Designing a minibinder against Candida ribosomal protein bS6m

The target was the small ribosomal subunit protein bS6m from Candida.

Target sequence: MYYELFAIARITDPLNTAKEATKIASTVGKLILNNRGIIRDITSLGAKPLPQIISKEQERHFQGYHFIIGFDSSPNVQTQLLRTLRRDPRILRSSIMKHDLTHNLNPGTTIEQALRATK

Starting binder sequence: MEEEEEEEELEEFEELVEEFFEAAKENRGDLIYSVKRFAIQLAYLKFGEENAEKYVKVIYETFERYMNQ

Predicted structure:
């Protein structure tokens, strides 16, 4: 299964905004590789204002480092990863979305699924 | 002085890269190329494209060691 992790990391050093994101990416990589996963890509979106103020670890955060990691794993590994990330104090927000590349080779594309959901 | 800090960063990065290759070796040898790509992307994220070249060199050297096992 192909998944995309979207994460927003704390910015603890304004001169090195990727500091925590780098540590998180390393941890994610080890977990995926140790569980027979494949890492496809890291997309860095950079330090950005948050859409809403996030309170975490008794602090208010107005910005965070946004990044995406594409990976392949079993559903169990994906669930384990998300659970681990949600307990990590360095992460302001995390979500994992399934990306069905195999479905694009069959009837029923993502666009068609989105159109069906509009009703 | 700065050279000593740079050597420490290189050694720490090499250890991290070795952890990635060990994890892949334990699972499937065909993952070695994806580990190399991941490590390069991580080096660019951590050090920036302008400063990553020497860390990328460490990645290639480590990759060669694992390909020769």
């Amino acid at each position: 299964m192909y998944y995309e992790l979207f994460a927003i990391a704390r910015i603890t050093d304004p001169l090195n905004t990727a500091k925590e994101a780098t540590k998180i990416a390393s941890t994610v990589g080890k977990l995926i590789l140790n569980n027979r996963g494949i890492i496809r890509d890291i997309t860095s979106l950079g330090a950005k204002p948050l859409p809403q103020i996030i309170s975490k670890e008794q602090e208010r955060h107005f910005q965070g480092y946004h990044f995406i990691i594409g990976f392949d794993s079993s559903p169990n590994v994906q669930t384990q990863l998300l659970r681990t990330l949600r307990r990590d104090p360095r992460i302001l927000r995390s979500s994992i979305m399934k990306h069905d590349l195999t479905h694009n080779l069959n009837p029923g594309t993502t666009i068609e699924q989105a159109l069906r959901a509009t009703k | 002085m700065e050279e000593e800090e740079e050597e420490e960063e290189l050694e720490e990065f090499e250890e991290l890269v070795e952890e990635f290759f060990e994890a892949a070796k334990e699972n499937r040898g065909d993952l070695i190329y994806s580990v190399k790509r991941f490590a390069i992307q991580l080096a660019y994220l951590k050090f920036g494209e302008e400063n990553a070249e020497k860390y990328v060199k460490v990645i290639y050297e480590t990759f060669e060691r694992y390909m020769n096992q």

All structures here were computed, so every effect on binding is a prediction rather than a measurement.

The first mutant carried K46I, in the binder's second helix, and its predicted affinity fell. Lys46 had packed against target Thr22. The mutant could not be placed reliably on the target, so its contacts were unknown, but a rigid, branched isoleucine may have been a poor replacement for a flexible chain with a charged tip. The starting design remained the running best.

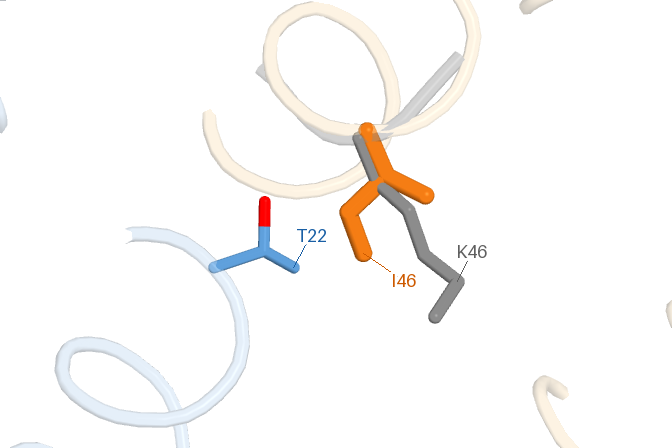
K46I overlaid on the earlier pose near target Thr22, with the old side chain in gray, the new one in orange and target residues in blue. Here and below, any dashes link polar atoms that lie close in one sampled model; the discussion ignores those that don't recur across predictions.

Q41H, in the same helix, left predicted affinity about the same. Like glutamine, histidine lay against target Asp41 and Ile42 and hydrogen-bonded to the Ile42 backbone. The hydrogen bond to Asp41 disappeared, as did the contacts of binder Leu16 with target Ser26 and binder Leu45 with target Ala18, while binder Phe38 gained target Leu33. These changes apparently balanced, and Gln41 was kept.

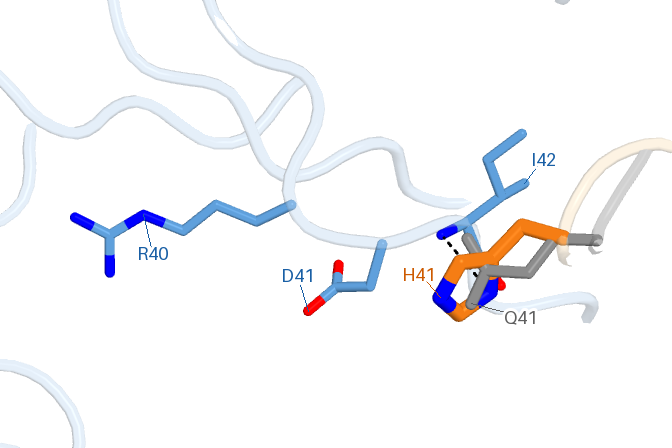
Q41H beside target Arg40, Asp41 and Ile42.

The calculation disfavored N27A, in the loop between the binder's first two helices. Asn27 had hydrogen-bonded to the backbone of target Leu33 and rested against target Arg36. No dependable model of the new complex emerged, but a methyl side chain cannot make that bond, which may have helped anchor the loop in this design.

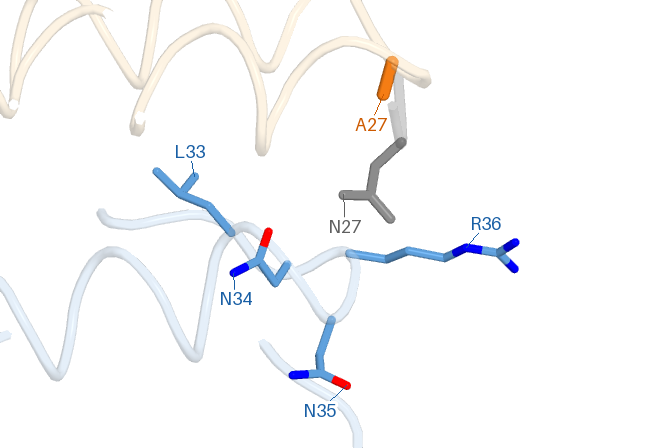
N27A overlaid on the earlier pose, with target Leu33, Asn34, Asn35 and Arg36.

With F38Q, predicted affinity fell sharply. Phe38, on the second helix, had packed against target Gly29, Ile39 and Ile42. Glycine leaves room for a broad ring, and isoleucines offer it nonpolar surface. The mutant's position was uncertain, but a smaller, polar glutamine probably filled this space poorly.

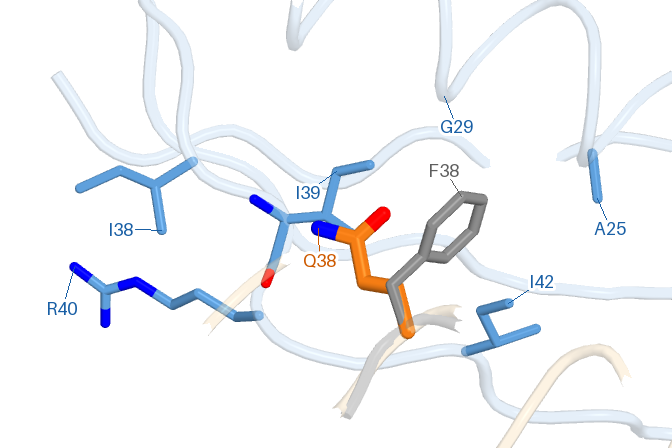
F38Q overlaid on the earlier pose among target Ala25, Gly29, Ile39 and Ile42.

A mutant combining F20W, A23L, R28E and Q41M was predicted to destabilize the complex. On the first helix, Phe20 had touched target Ser26, Lys30 and Leu33, and Ala23 had met target Leu33 and Asn34. Binder Arg28 had only grazed target Ile38, whereas Gln41 had supplied hydrogen bonds. Crowding or lost polar contacts could have been responsible, but no reliable pose was found and no single substitution could be blamed.

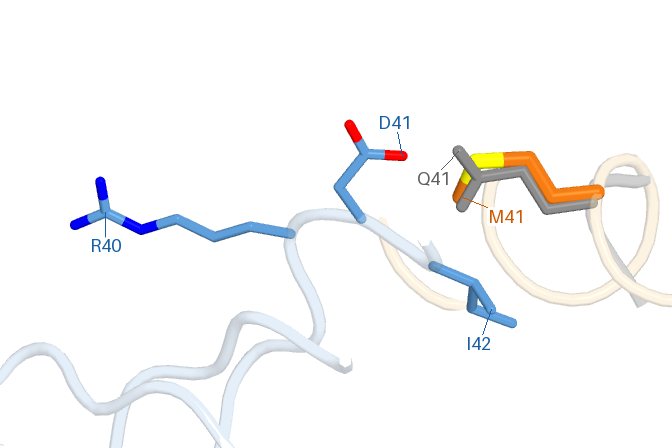
Q41M from the combined mutant, overlaid on the earlier pose beside target Arg40, Asp41 and Ile42.

N27D lowered predicted affinity and left the binding geometry unresolved. Aspartate has nearly the shape of asparagine, and its charge might seem suited to target Arg36. However, it lacks the amide that can donate a hydrogen bond, so losing the link to the backbone of target Leu33 was a plausible cause, as with alanine.

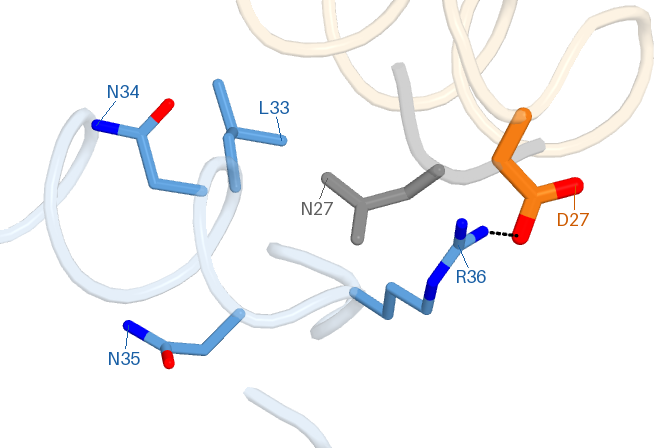
N27D next to target Leu33, Asn34, Asn35 and Arg36.

A23N was also disfavored by the calculation. The methyl group of binder Ala23 had fitted against target Leu33 and Asn34. Asparagine needs more room as well as hydrogen-bond partners, and this spot may have provided neither, although the model was too uncertain to show it.

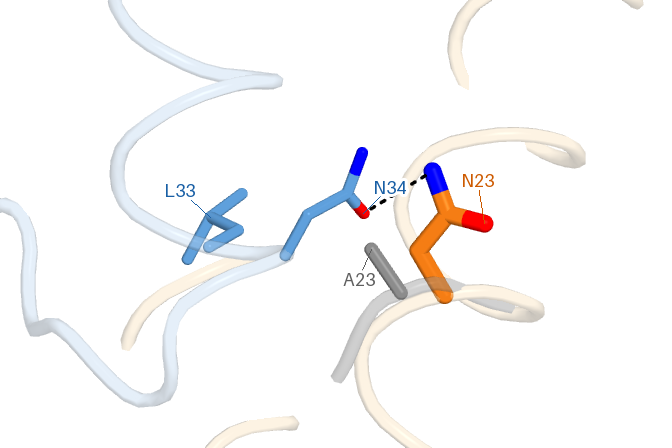
A23N facing target Leu33 and Asn34.

Predicted affinity fell with F20H. The ring of binder Phe20 had spanned target Ser26, Lys30 and Leu33, where leucine and the hydrocarbon stem of lysine suit a nonpolar partner. Histidine is aromatic too, but smaller and more polar, and presumably covered that surface less well. Its own contacts could not be assigned.

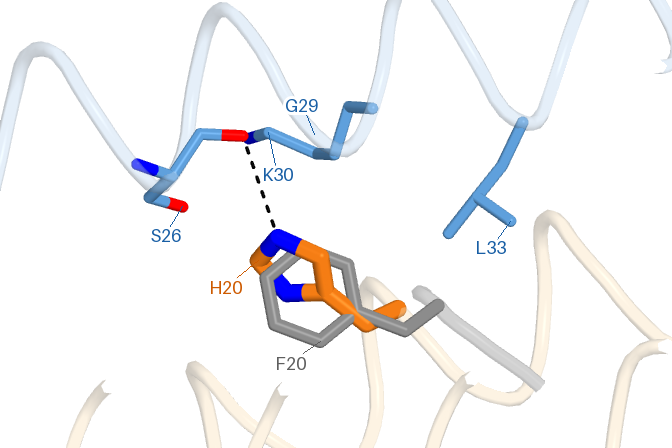
F20H against target Ser26, Gly29, Lys30 and Leu33.

L42G was predicted to destabilize the complex severely, and it gave no trustworthy pose. Binder Leu42 had packed against target Thr22. Glycine removes the side chain and also tends to loosen a helix, so the damage may have extended to neighboring residues on the second helix. The starting design was still the running best.

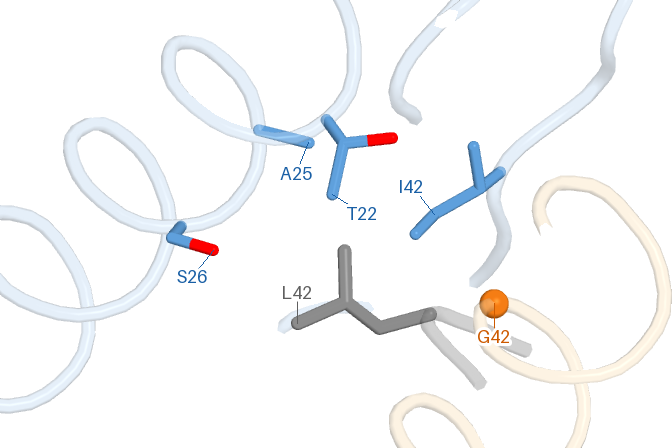
L42G overlaid on the earlier pose, with target Thr22, Ala25, Ser26 and Ile42.

With L31V, near the start of the second helix, predicted affinity rose sharply. Both leucine and valine packed against target Ile38, so the contacts did not explain the size of the gain. The shorter side chain may have let the helix settle more comfortably against the target. This mutant became the running best.

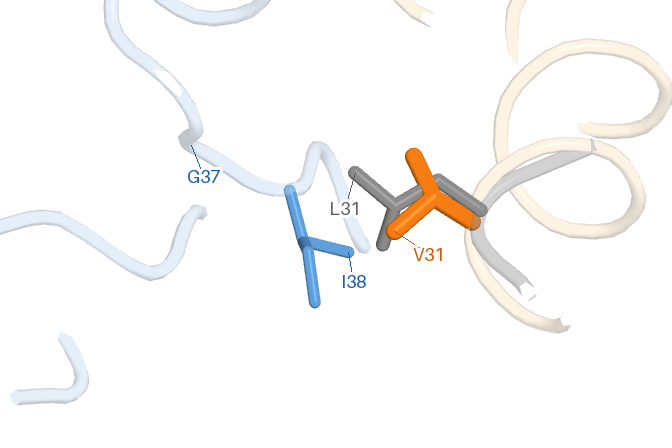
L31V near target Gly37 and Ile38, with the previous binder overlaid on the new pose.

R37Q was disfavored relative to the new running best. Arg37, on the second helix, had hydrogen-bonded to the backbone of target Arg40, whereas glutamine made no lasting contact, probably for lack of reach. Binder Gln41 also lost its hydrogen bond to target Asp41. Added packing between binder Glu19 and target Lys30 evidently did not compensate, and arginine stayed.

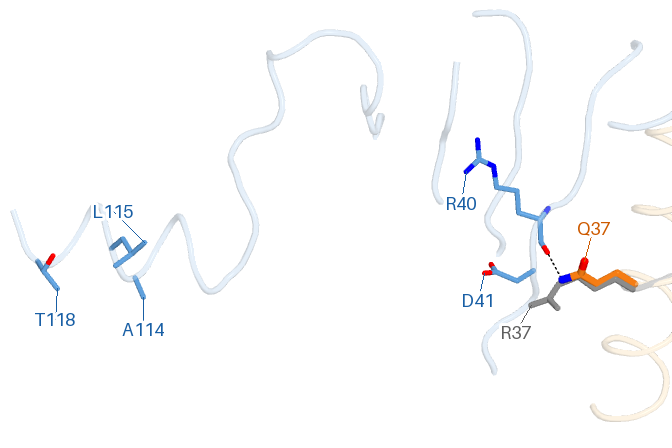
R37Q with target Arg40, Asp41, Ala114, Leu115 and Thr118.

The loop substitution R28S made little difference to predicted affinity. Arg28 had only brushed target Ile38, and serine had no persistent partner. Unlike binder Arg37, this arginine seemed to contribute little to the interface. The substitution was not carried forward.

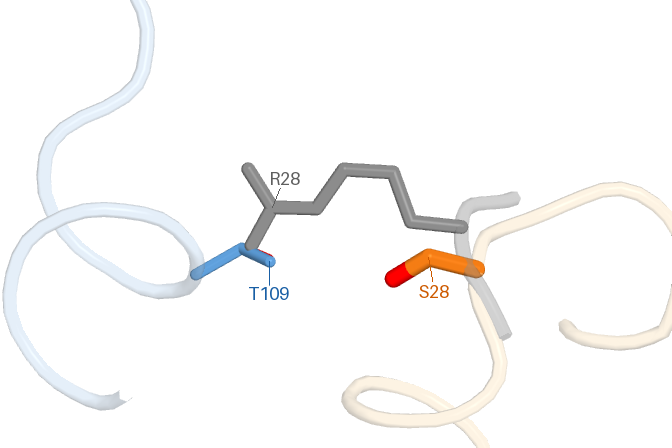
R28S and target Thr109, with the previous binder overlaid on the new pose.

Together, N27G, D30E, L45M and Y60R raised predicted affinity. On the second helix, Leu45 had contacted target Ala18 and Tyr65, while Met45 reached Ala21, Thr22, Tyr65 and Phe67, as a flexible, sulfur-containing chain is well suited to do. Neither Asp30 nor Glu30 engaged the target steadily, and Arg60, on the third helix, just grazed target Thr118 where tyrosine had made no stable contact.

Binder Asn27 by now only skimmed target Leu33, Arg36 and Gly37, which may explain why a glycine without steady contacts was acceptable when alanine and aspartate earlier were not. Met45 showed the clearest new packing, but its contribution was not isolated. All four substitutions entered the running best.

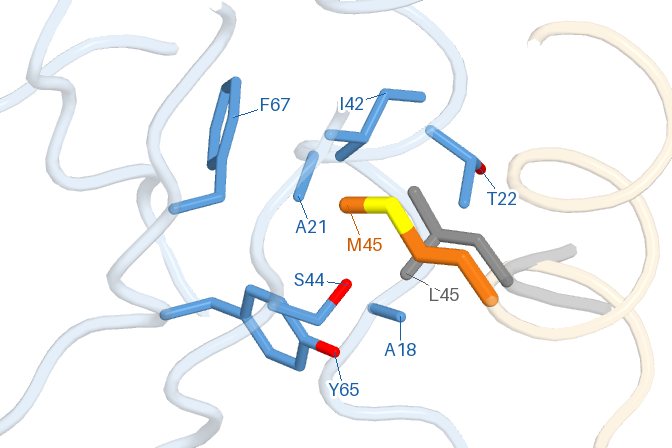
L45M among target Ala18, Ala21, Thr22, Tyr65 and Phe67.

The combination of F20S, F38A, Q41A and E49S was strongly disfavored by the calculation, and the binder found no well-defined position. It removed the ring lying on target Ser26, Lys30 and Leu33, the ring on Gly29, Ile39 and Ile42, and the amide bonded to Asp41 and Ile42. Binder Glu49, on the third helix, had lacked a steady target partner. The result agreed with the earlier phenylalanine mutants, although the individual costs could not be separated.

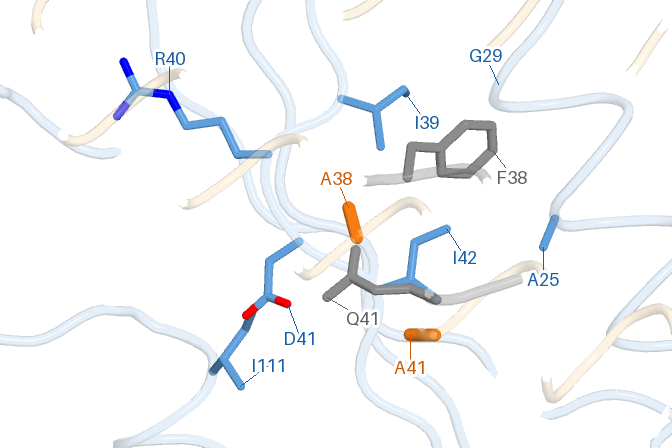
F38A and Q41A with target Gly29, Ile39, Asp41 and Ile42.

K46L caused a large fall in predicted affinity. Leucine still touched target Thr22, as lysine had, but binder Leu42 and Met45 both lost contact with that threonine. Met45 also left target Phe67 and gained target Ile42. Taken with K46I, this suggested that a branched, nonpolar residue fitted the position poorly, here perhaps by disturbing its neighbors. Lys46 was retained.

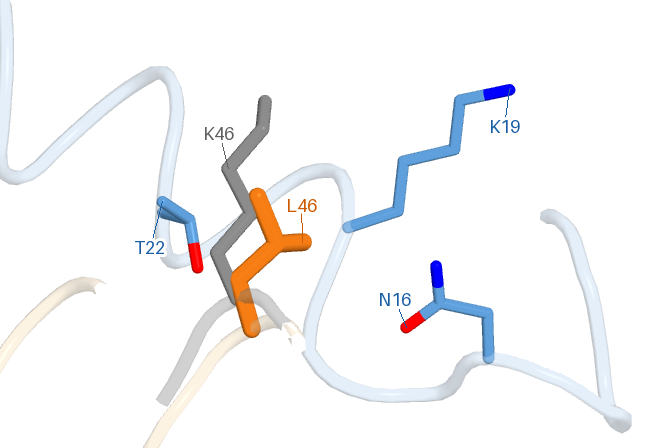
K46L near target Asn16, Lys19 and Thr22.

V31Y was predicted to destabilize the complex. Tyrosine preserved the packing against target Ile38 and added a hydrogen bond to the backbone of target Arg36, so the contacts alone did not account for the loss. Since valine had also outperformed leucine, a compact side chain seemed to matter more here than an extra bond, and Val31 stayed.

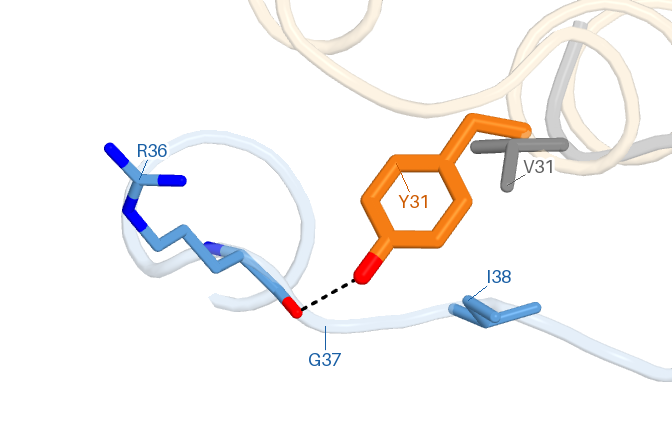
V31Y alongside target Arg36, Gly37 and Ile38.

The calculation was essentially indifferent to Y44I. Although this position lay on the binder's second helix, neither tyrosine nor isoleucine held a steady contact with the target, which probably explained the tolerance. The running best kept Tyr44.

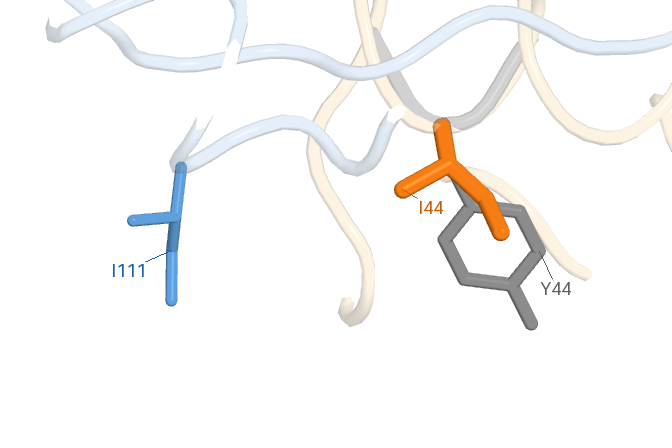
Y44I shown with target Ile111.

V35G, also on the second helix, was predicted to stabilize the complex. Val35 had packed against target Leu33, which glycine scarcely touched, but binder Ala24 and Val31 now met that leucine instead. Binder Glu30 took over the contact with target Ile38 from Val31, while binder Leu16 lost target Ser26 and binder Leu42 lost target Thr22. Removing bulk may have let the helices reseat around Leu33, outweighing the usual cost of a helical glycine. The substitution was kept.

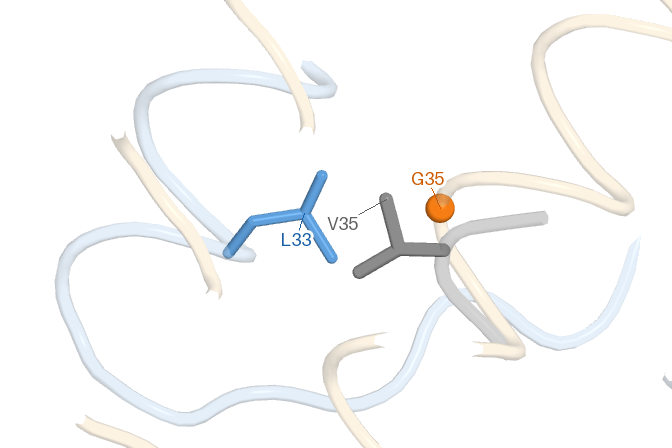
V35G beside target Leu33.

This mutant was the best design overall. It carried N27G, D30E, L31V, V35G, L45M and Y60R, its interface was modeled with confidence, and its predicted affinity was far above that of the start.

Final binder sequence: MEEEEEEEELEEFEELVEEFFEAAKEGRGEVIYSGKRFAIQLAYMKFGEENAEKYVKVIRETFERYMNQ

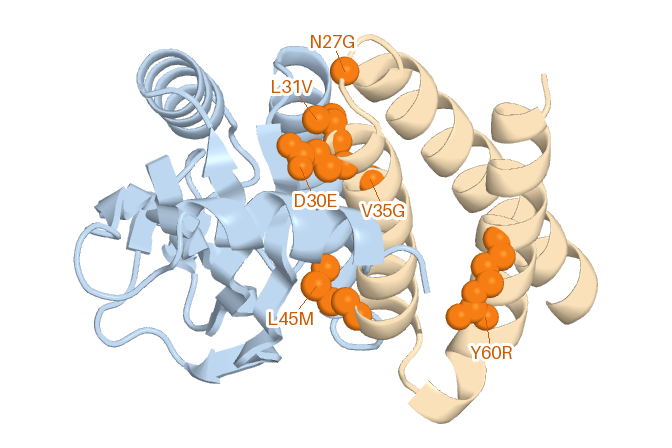
The final complex, with the target in pale blue, the binder in pale orange and side chains that differ from the start as orange spheres.

Against this target, the predictions favored a largely nonpolar face built on two binder phenylalanines: Phe20 across target Ser26, Lys30 and Leu33, and Phe38 among target Ala25, Gly29, Ile39, Ile42 and Ile69. Binder Leu42, finally resting on target Ser26, and a flexible Met45 near target Thr22 and Tyr65 extended that face, although methionine was introduced only in combination. Around target Leu33, the favored binder residues were small: Ala23, Val31 and Gly35.

The favored polar contacts came from a long Arg37 reaching the target backbone at Ile39 and Arg40, and from Lys46 lying against target Thr22. The final model also showed binder Ser34 hydrogen-bonded to the backbone of target Ile39 and binder Glu19 in a salt bridge with target Lys30, though neither was varied. Binder positions 28, 41 and 44 each tolerated a single substitution. The calculation disfavored smaller, polar replacements for the phenylalanines, added bulk at binder positions 23 and 31, glutamine at 37, glycine at 42, branched nonpolar residues at 46, and removal of Asn27 while it still hydrogen-bonded to the target.